# Editing a minibinder against a nuclear transport factor 2 family protein

The target was a bacterial nuclear transport factor 2 family protein.

Target sequence: MFFQSAQGATPKDNAALVTDYLHALFFDKDLNAVEQYWGTQMIQHNPTLPDGHAVLRQIIGKLGPDFKYEQGLTMNKGNFVMVHGRYTGWGPKPMVGVDIFRIENGKVVEHWDVLQEEVPADKSPNGHAMFPAK

Starting binder: NQFAKDAKKLVRREIAKAEEEGEEAFKELLEQALEQAENYEDDPEDEDARSRLRQYLQRASMVLGGEFYDLYEQMQ

Computed backbone of the complex, before any changes:
Amino acid sequence: MFFQSAQGATPKDNAALVTDYLHALFFDKDLNAVEQYWGTQMIQHNPTLPDGHAVLRQIIGKLGPDFKYEQGLTMNKGNFVMVHGRYTGWGPKPMVGVDIFRIENGKVVEHWDVLQEEVPADKSPNGHAMFPAK
Amino acid sequence: NQFAKDAKKLVRREIAKAEEEGEEAFKELLEQALEQAENYEDDPEDEDARSRLRQYLQRASMVLGGEFYDLYEQMQ
């Protein structure tokens, strides 16, 4: 077996893969991105969502014209990628959170998230914004 | 409990829309939300049912908008 990157994705490659996925899904609104980037396995840890591709496709298909996702700090450890991000237009209040993806054989196979309503810096006791982290 | 009844009415409306549009997976997600609203209606002192319903309302407001958010905010 060769030692070159062809034998597997590096941590940087996994972050690039997730970045491409999020762009295709949220910016391009390409519903085929779900099938293109996810493996046959789609394990969901969001406590209000079932496993599988179908619910994600239908949720993304309902995004309105005002929806916007902003990708921030993206980090990886082994087969995991963590993405700090901001969602606007997906409801009456902006949301800030972290999405976590596990990558296996160049495919997304598992997802977690933690989301919180955004509080503007001028309404926070510390005066600092929730997003971005840099 | 009138809050749980209000939540059930809203969720049932969205279930009917999802069914009409053939959105079976989204309908099943909404049916889970309905179950939590029913659990809360049956036992208003069930803190787990209340917490779960609140989670569903918050997440639904991200996709379905203001009426769900209004209910979520009332539970605070």

Every structure and outcome here was computed, and nothing about binding was measured.

## E23Q and Y69W

E23Q with Y69W left the prediction about level, so the starting design remained the reference, the best design so far and the basis for the next mutant. In a binder loop, Gln23 traded a salt bridge to target Lys62 for a hydrogen bond. On helix 4, Trp69 reached beyond target Pro92 and Lys93 to Trp90, Gly91, Met95 and Glu117. Broader packing may have offset the lost charge pair.

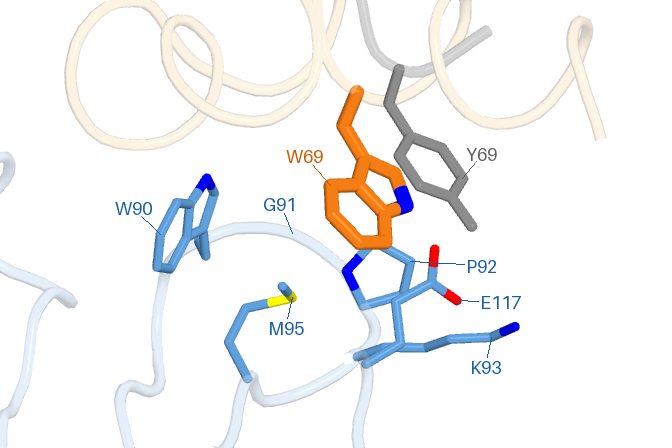
Y69W (old side chain gray, new orange) with target Trp90, Pro92, Lys93, Met95 and Glu117 in blue. In every panel, a dashed line is a polar contact in that particular model; some don't hold up in repeat predictions, and the text doesn't count them.

## M62R and Y69M

The modelled interface deteriorated sharply with M62R and Y69M. Met62, on binder helix 3, had rested against target Trp90 and Met95, and Tyr69 against target Pro92 and Lys93. The mutant could not be placed reliably. Charged arginine plausibly suited that greasy patch poorly, though losing the tyrosine ring may also have mattered.

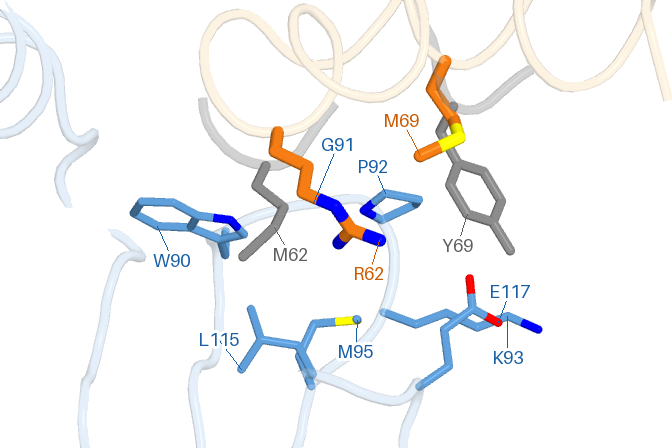
M62R and Y69M with target Trp90, Pro92, Lys93 and Met95.

## E23R, Y56S and M62Q

E23R, Y56S and M62Q came out far behind in the prediction, with no dependable binding mode. The binder gained a positive charge where it had paired with target Lys62, lost the ring that met target Thr48, and offered a polar amide to target Trp90. Any of these could have hurt.

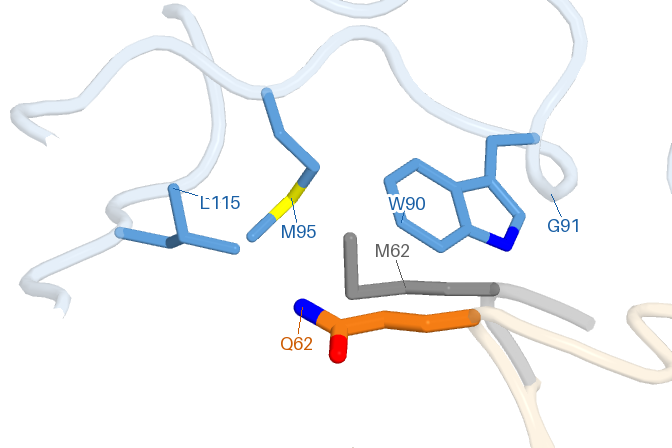
M62Q laid onto the earlier pose, with target Trp90, Met95 and Leu115.

## F26D, S61Q and M62I

A large predicted loss followed F26D, S61Q and M62I, and the binder's position became uncertain. Phe26 on helix 2 had lain against target Gln58, Ile59 and Lys62, a surface that a short, charged aspartate would struggle to cover. Binder Ser61 had been peripheral, but branched isoleucine may also have replaced flexible Met62 poorly.

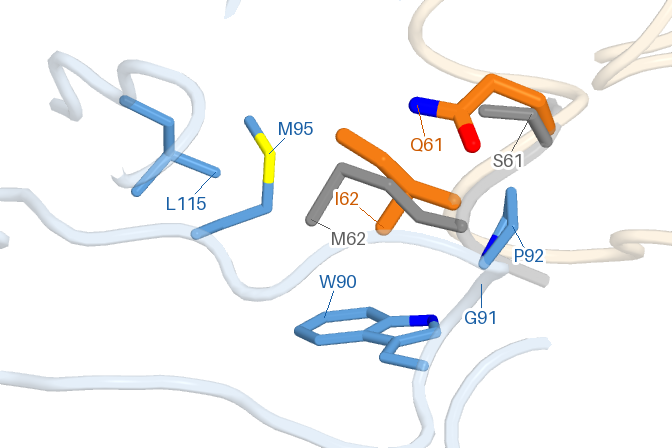
M62I and S61Q laid onto the earlier pose, with target Trp90, Pro92 and Met95.

## Q2E and K5E

Q2E and K5E were superior by the score, and this mutant became the reference. Neither helix 1 position held a lasting contact with the target before or after. The binder became more negative, but the contacts did not explain the gain.

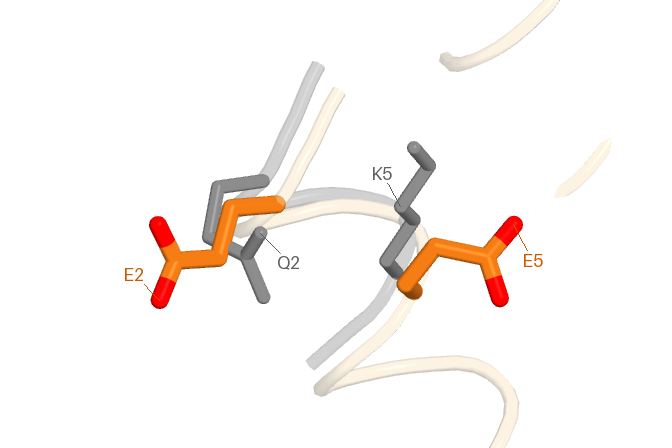
Q2E and K5E, with no target residue near enough to draw.

## E23S, F26E and M62F

With E23S, F26E and M62F, the modelled interaction got much weaker and no trustworthy pose emerged. The edits removed both the salt bridge to target Lys62 and the aromatic ring beside target Ile59. Binder Phe62 remained hydrophobic, but its own effect could not be separated from those losses.

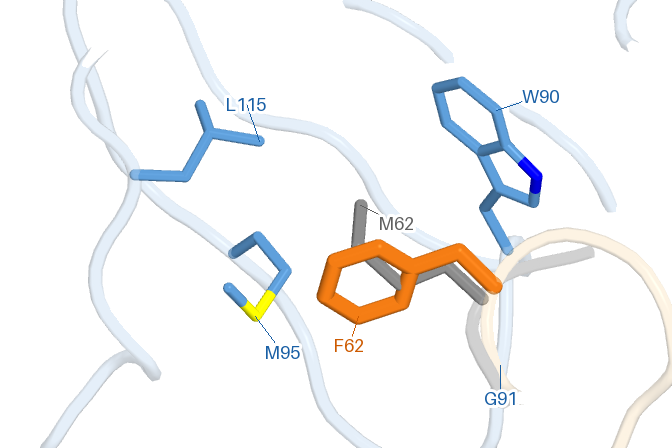
M62F laid onto the earlier pose, with target Trp90, Met95 and Leu115.

## A25N, R52L and Y56L

A25N, R52L and Y56L proved far inferior by the score, leaving the docking unresolved. Binder Ala25 had fitted against target Ala54 and Val55. On helix 3, Arg52 had hydrogen bonded to the backbone of target Pro47, which a leucine side chain cannot do, and Tyr56 had covered target Thr48. No single edit could be blamed.

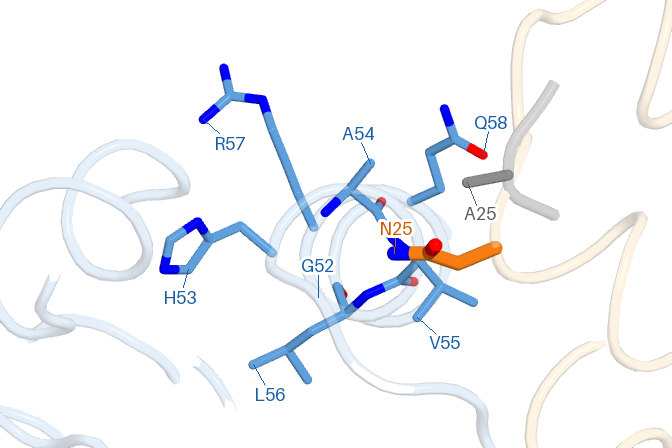
A25N laid onto the earlier pose, with target Ala54, Val55 and Gln58.

## E21L, Q55I and L64I

E21L, Q55I and L64I brought a predicted loss. Binder Ile55 settled against target Thr48, which glutamine had only grazed, but positions 21 and 64 lost their faint contacts with target Lys62. Removing an acid near that lysine may have cost more than the new packing returned.

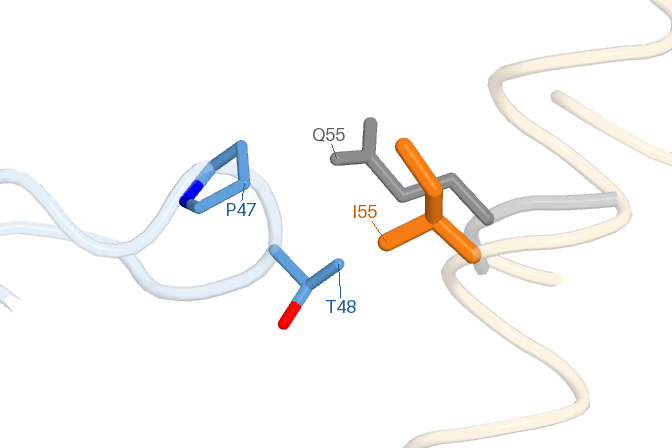
Q55I with target Pro47 and Thr48.

## V11I, R59L and Q76R

The modelled interface improved with V11I, R59L and Q76R, and all were carried forward. On helix 3, Arg59 had touched target Thr48, hydrogen bonded to Asn46 and formed a salt bridge with Asp113. Leu59 instead met target Leu49, while binder Val63 gained contact with target Ile59. Polar contacts must repay the cost of shedding water, so this exchange may have been favorable. The other edits lay off the interface but could have contributed.

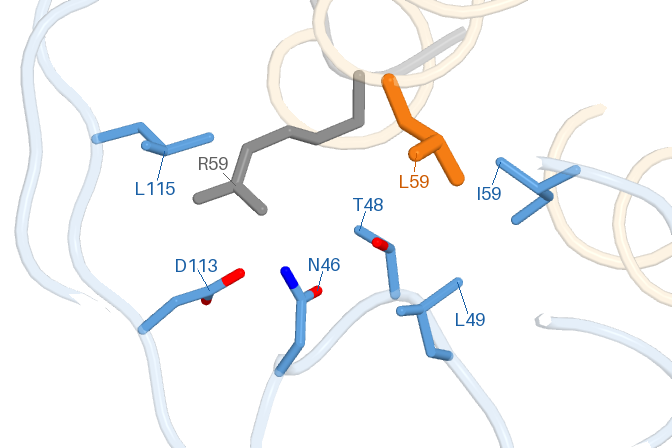
R59L with target Asn46, Thr48, Leu49 and Asp113.

## A25V and R52Y

A25V with R52Y fell far behind in the prediction, and no convincing complex formed. Valine added branching beside target Ala54 and Val55, while tyrosine replaced the arginine bonded to the backbone of target Pro47. Losing that bond was a plausible cause, though the edits were not separated.

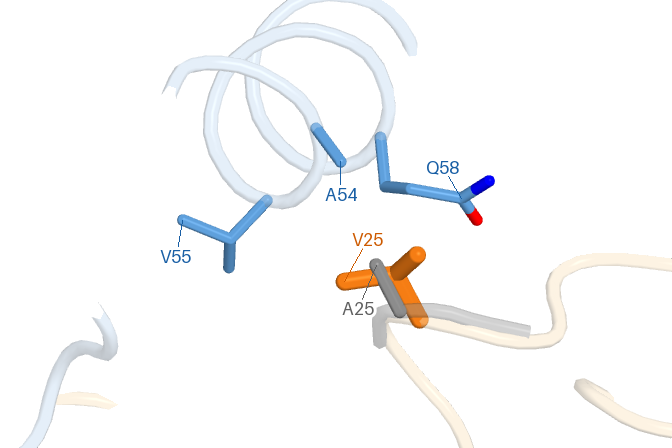
A25V with target Ala54, Val55 and Gln58.

## A25Y, L64I and Y69W

The modelled interaction got weaker with A25Y, L64I and Y69W. Binder Tyr25 kept alanine's contacts and added packing against target Gln58, and Trp69 reached target Gly91 as well as Pro92. Binder Ile64 again lost its light touch on target Lys62. The added contacts evidently did not guarantee a gain.

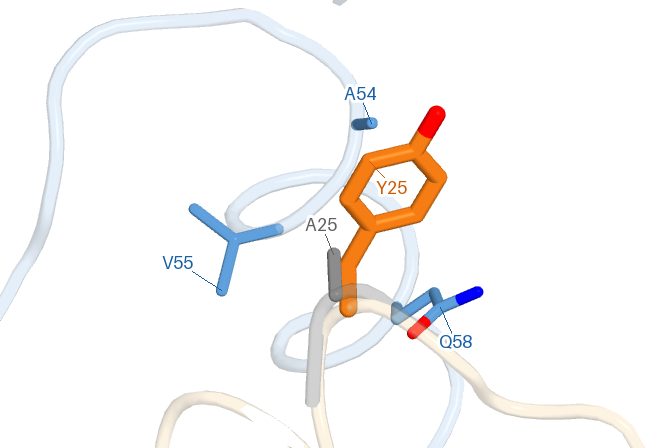
A25Y with target Ala54, Val55 and Gln58.

## L64E and Y69R

L64E and Y69R produced a large predicted loss, with no reliable placement. Binder Leu64 had barely reached target Lys62, so it may mainly have supported the binder's own fold, where a charge would be costly. Arginine also removed the ring lying against target Pro92.

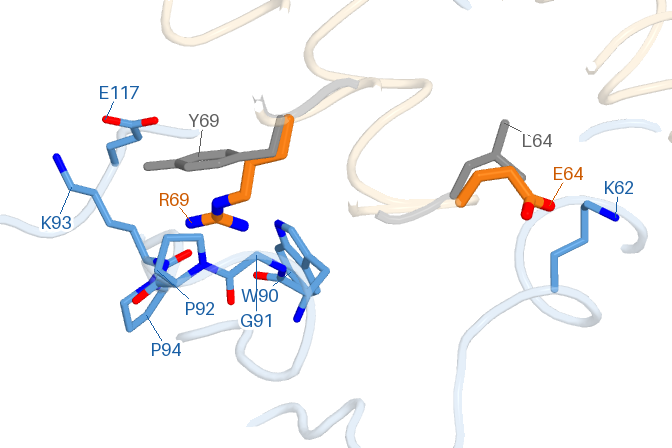
Y69R and L64E laid onto the earlier pose, with target Lys62, Trp90, Pro92 and Glu117.

## L59T and Y72K

L59T and Y72K came out ahead in the prediction and joined the reference. Binder Thr59 exchanged packing against target Leu49 for a hydrogen bond to Thr48. On helix 4, Lys72 formed a salt bridge with target Glu117, which tyrosine had merely leaned against. Each edit gave a polar target residue a complementary partner, so either could have helped.

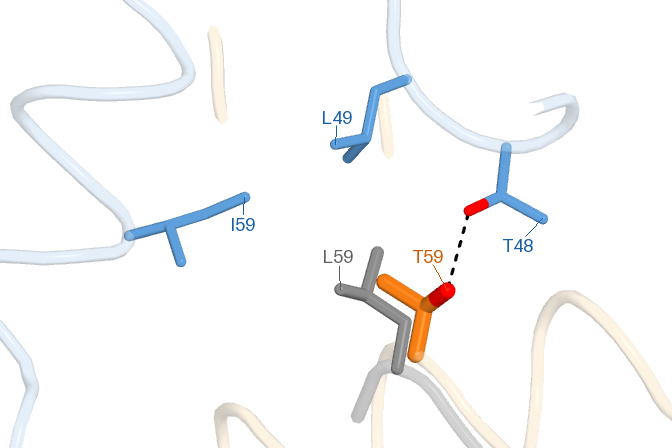
L59T with target Thr48, Leu49 and Ile59.

## Y56F, V63I and K72Y

The modelled interface deteriorated with Y56F, V63I and K72Y. Binder Phe56 still met target Thr48, and Ile63 still met target Ile59 and Lys62. However, the salt bridge to target Glu117 vanished, and binder Phe26 lost contact with target Ile59. Both losses were plausible causes.

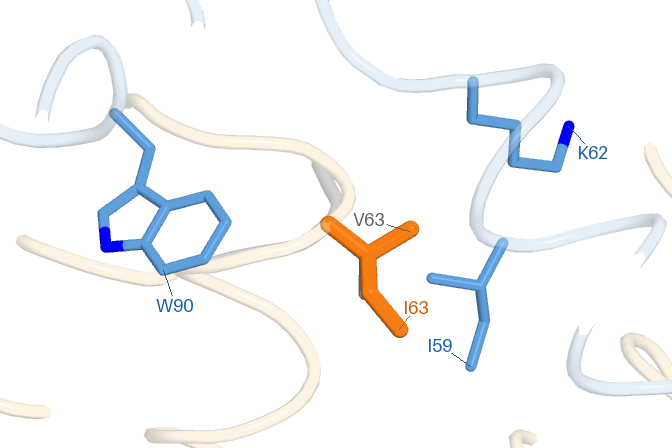
V63I with target Ile59, Lys62 and Trp90.

## E23I, S61N and M62E

E23I, S61N and M62E were markedly inferior by the score, and the binding mode was left uncertain. Binder Ile23 could not pair with target Lys62, and Glu62 put a charge where methionine had nestled against target Trp90 and Leu115. Binder Ser61 had only brushed the target, so its role was less clear.

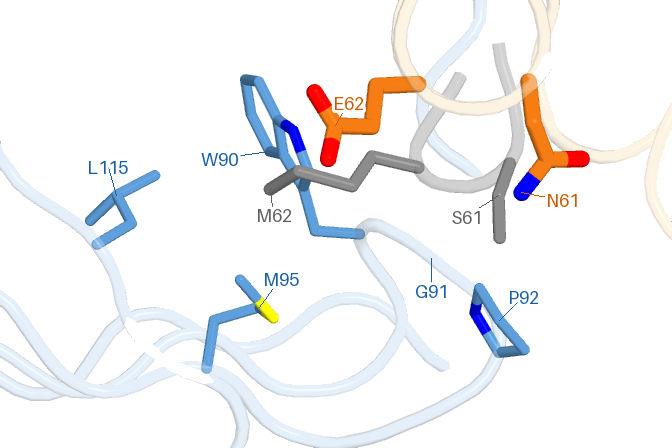
M62E and S61N with target Trp90, Pro92, Met95 and Leu115.

## E24D, A33L and A60F

The modelled interaction got stronger with E24D, A33L and A60F, making this mutant the reference. Binder Asp24 only skimmed target Gln58, as glutamate had, and positions 33 and 60 stayed off the interface. Yet binder Leu29 gained contact with target Leu49 and Ile59, and binder Gln58 with target Met95. The larger hydrophobic side chains may have adjusted how helices 2 and 3 sat together.

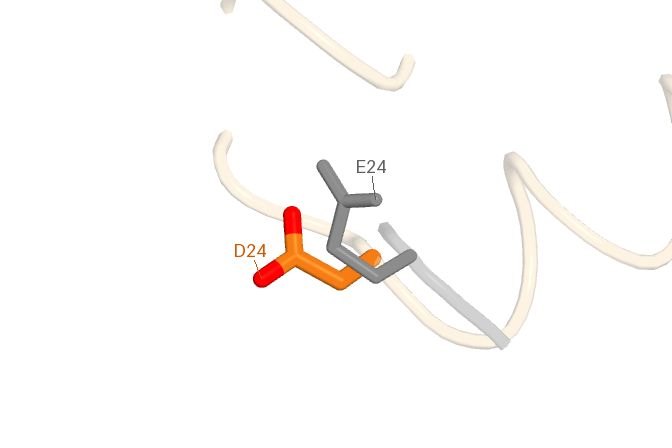
E24D, with no target residue near enough to draw.

## A25Y, A37V and Y56F

A25Y, A37V and Y56F made no real difference to the prediction and were not kept. Binder Tyr25 added packing against target Gln58, Phe56 stayed on target Thr48, and Val37 lay off the interface. This suggested that position 25 could accommodate a ring and that the Tyr56 hydroxyl was dispensable.

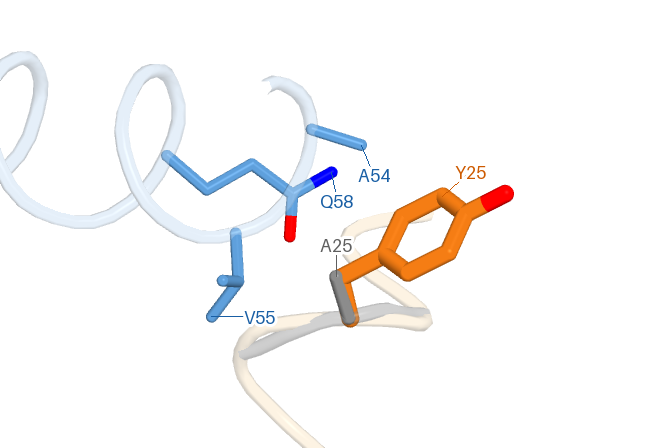
A25Y beside target Ala54, Val55 and Gln58.

## A25L, L64H and E73D

A25L, L64H and E73D finished behind the reference in the prediction. Binder Asp73 escaped the like charge of target Glu117, and His64 reached target Gly64 and Pro65 while bonding backbone to backbone with Lys62. Against this, binder Leu25 lost the backbone hydrogen bond to target Gln58, binder Glu21 its salt bridge to target Lys62, and binder Phe26 its contact with target Ile59. That disruption may have outweighed the gains.

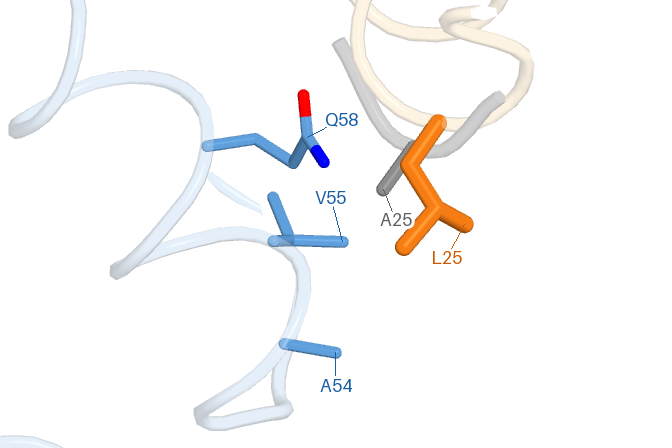
A25L with target Ala54, Val55 and Gln58.

## R52M and S61N

R52M and S61N caused a steep predicted loss. Binder Met52 hardly reached target Pro47 and lost the hydrogen bond to its backbone, while Asn61 made fuller contact with target Trp90. The missing bond seemed the likelier cause, although every mutant altering Ser61 had also fared badly.

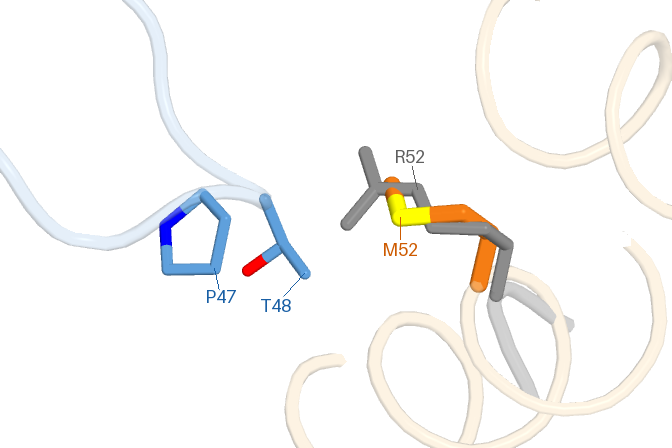
R52M with target Pro47 and Thr48.

## The final design and what the predictions favor

The best design carried Q2E, K5E, V11I, E24D, A33L, R59T (by way of leucine), A60F, Y72K and Q76R. It came out far ahead of the start, with a confidently predicted interface.

Final binder: NEFAEDAKKLIRREIAKAEEEGEDAFKELLEQLLEQAENYEDDPEDEDARSRLRQYLQTFSMVLGGEFYDLKEQMR

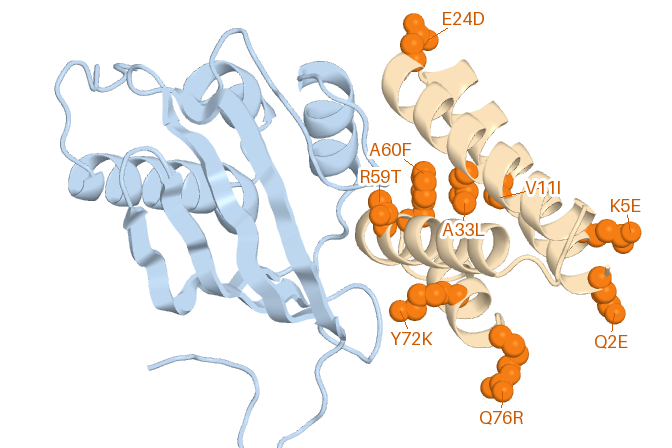
The final complex, with the target pale blue, the binder pale orange and side chains differing from the start as orange spheres.

The predictions favored a hydrophobic center: aromatic Phe26 and aliphatic Leu29 and Val63 around target Ile59, and flexible Met62 against target Tyr87, Trp90 and Leu115. Binder rings at 56 and 69 covered target Thr48 and Pro92, while alanine sufficed at 25.

Around that center, they favored matched polar partners: binder Glu21 and Glu23 for target Lys62, Arg52 for the backbone of target Pro47, Thr59 for target Thr48, and Lys72 for target Glu117. Edits away from the interface also accompanied every predicted gain.

The changes to avoid were acids at binder position 26 and replacements of Arg52 or Met62, which always came with large predicted losses. Every mutant replacing Ser61 or Leu64 also fell behind. Since all edits came in groups, these preferences remained inferences about individual positions.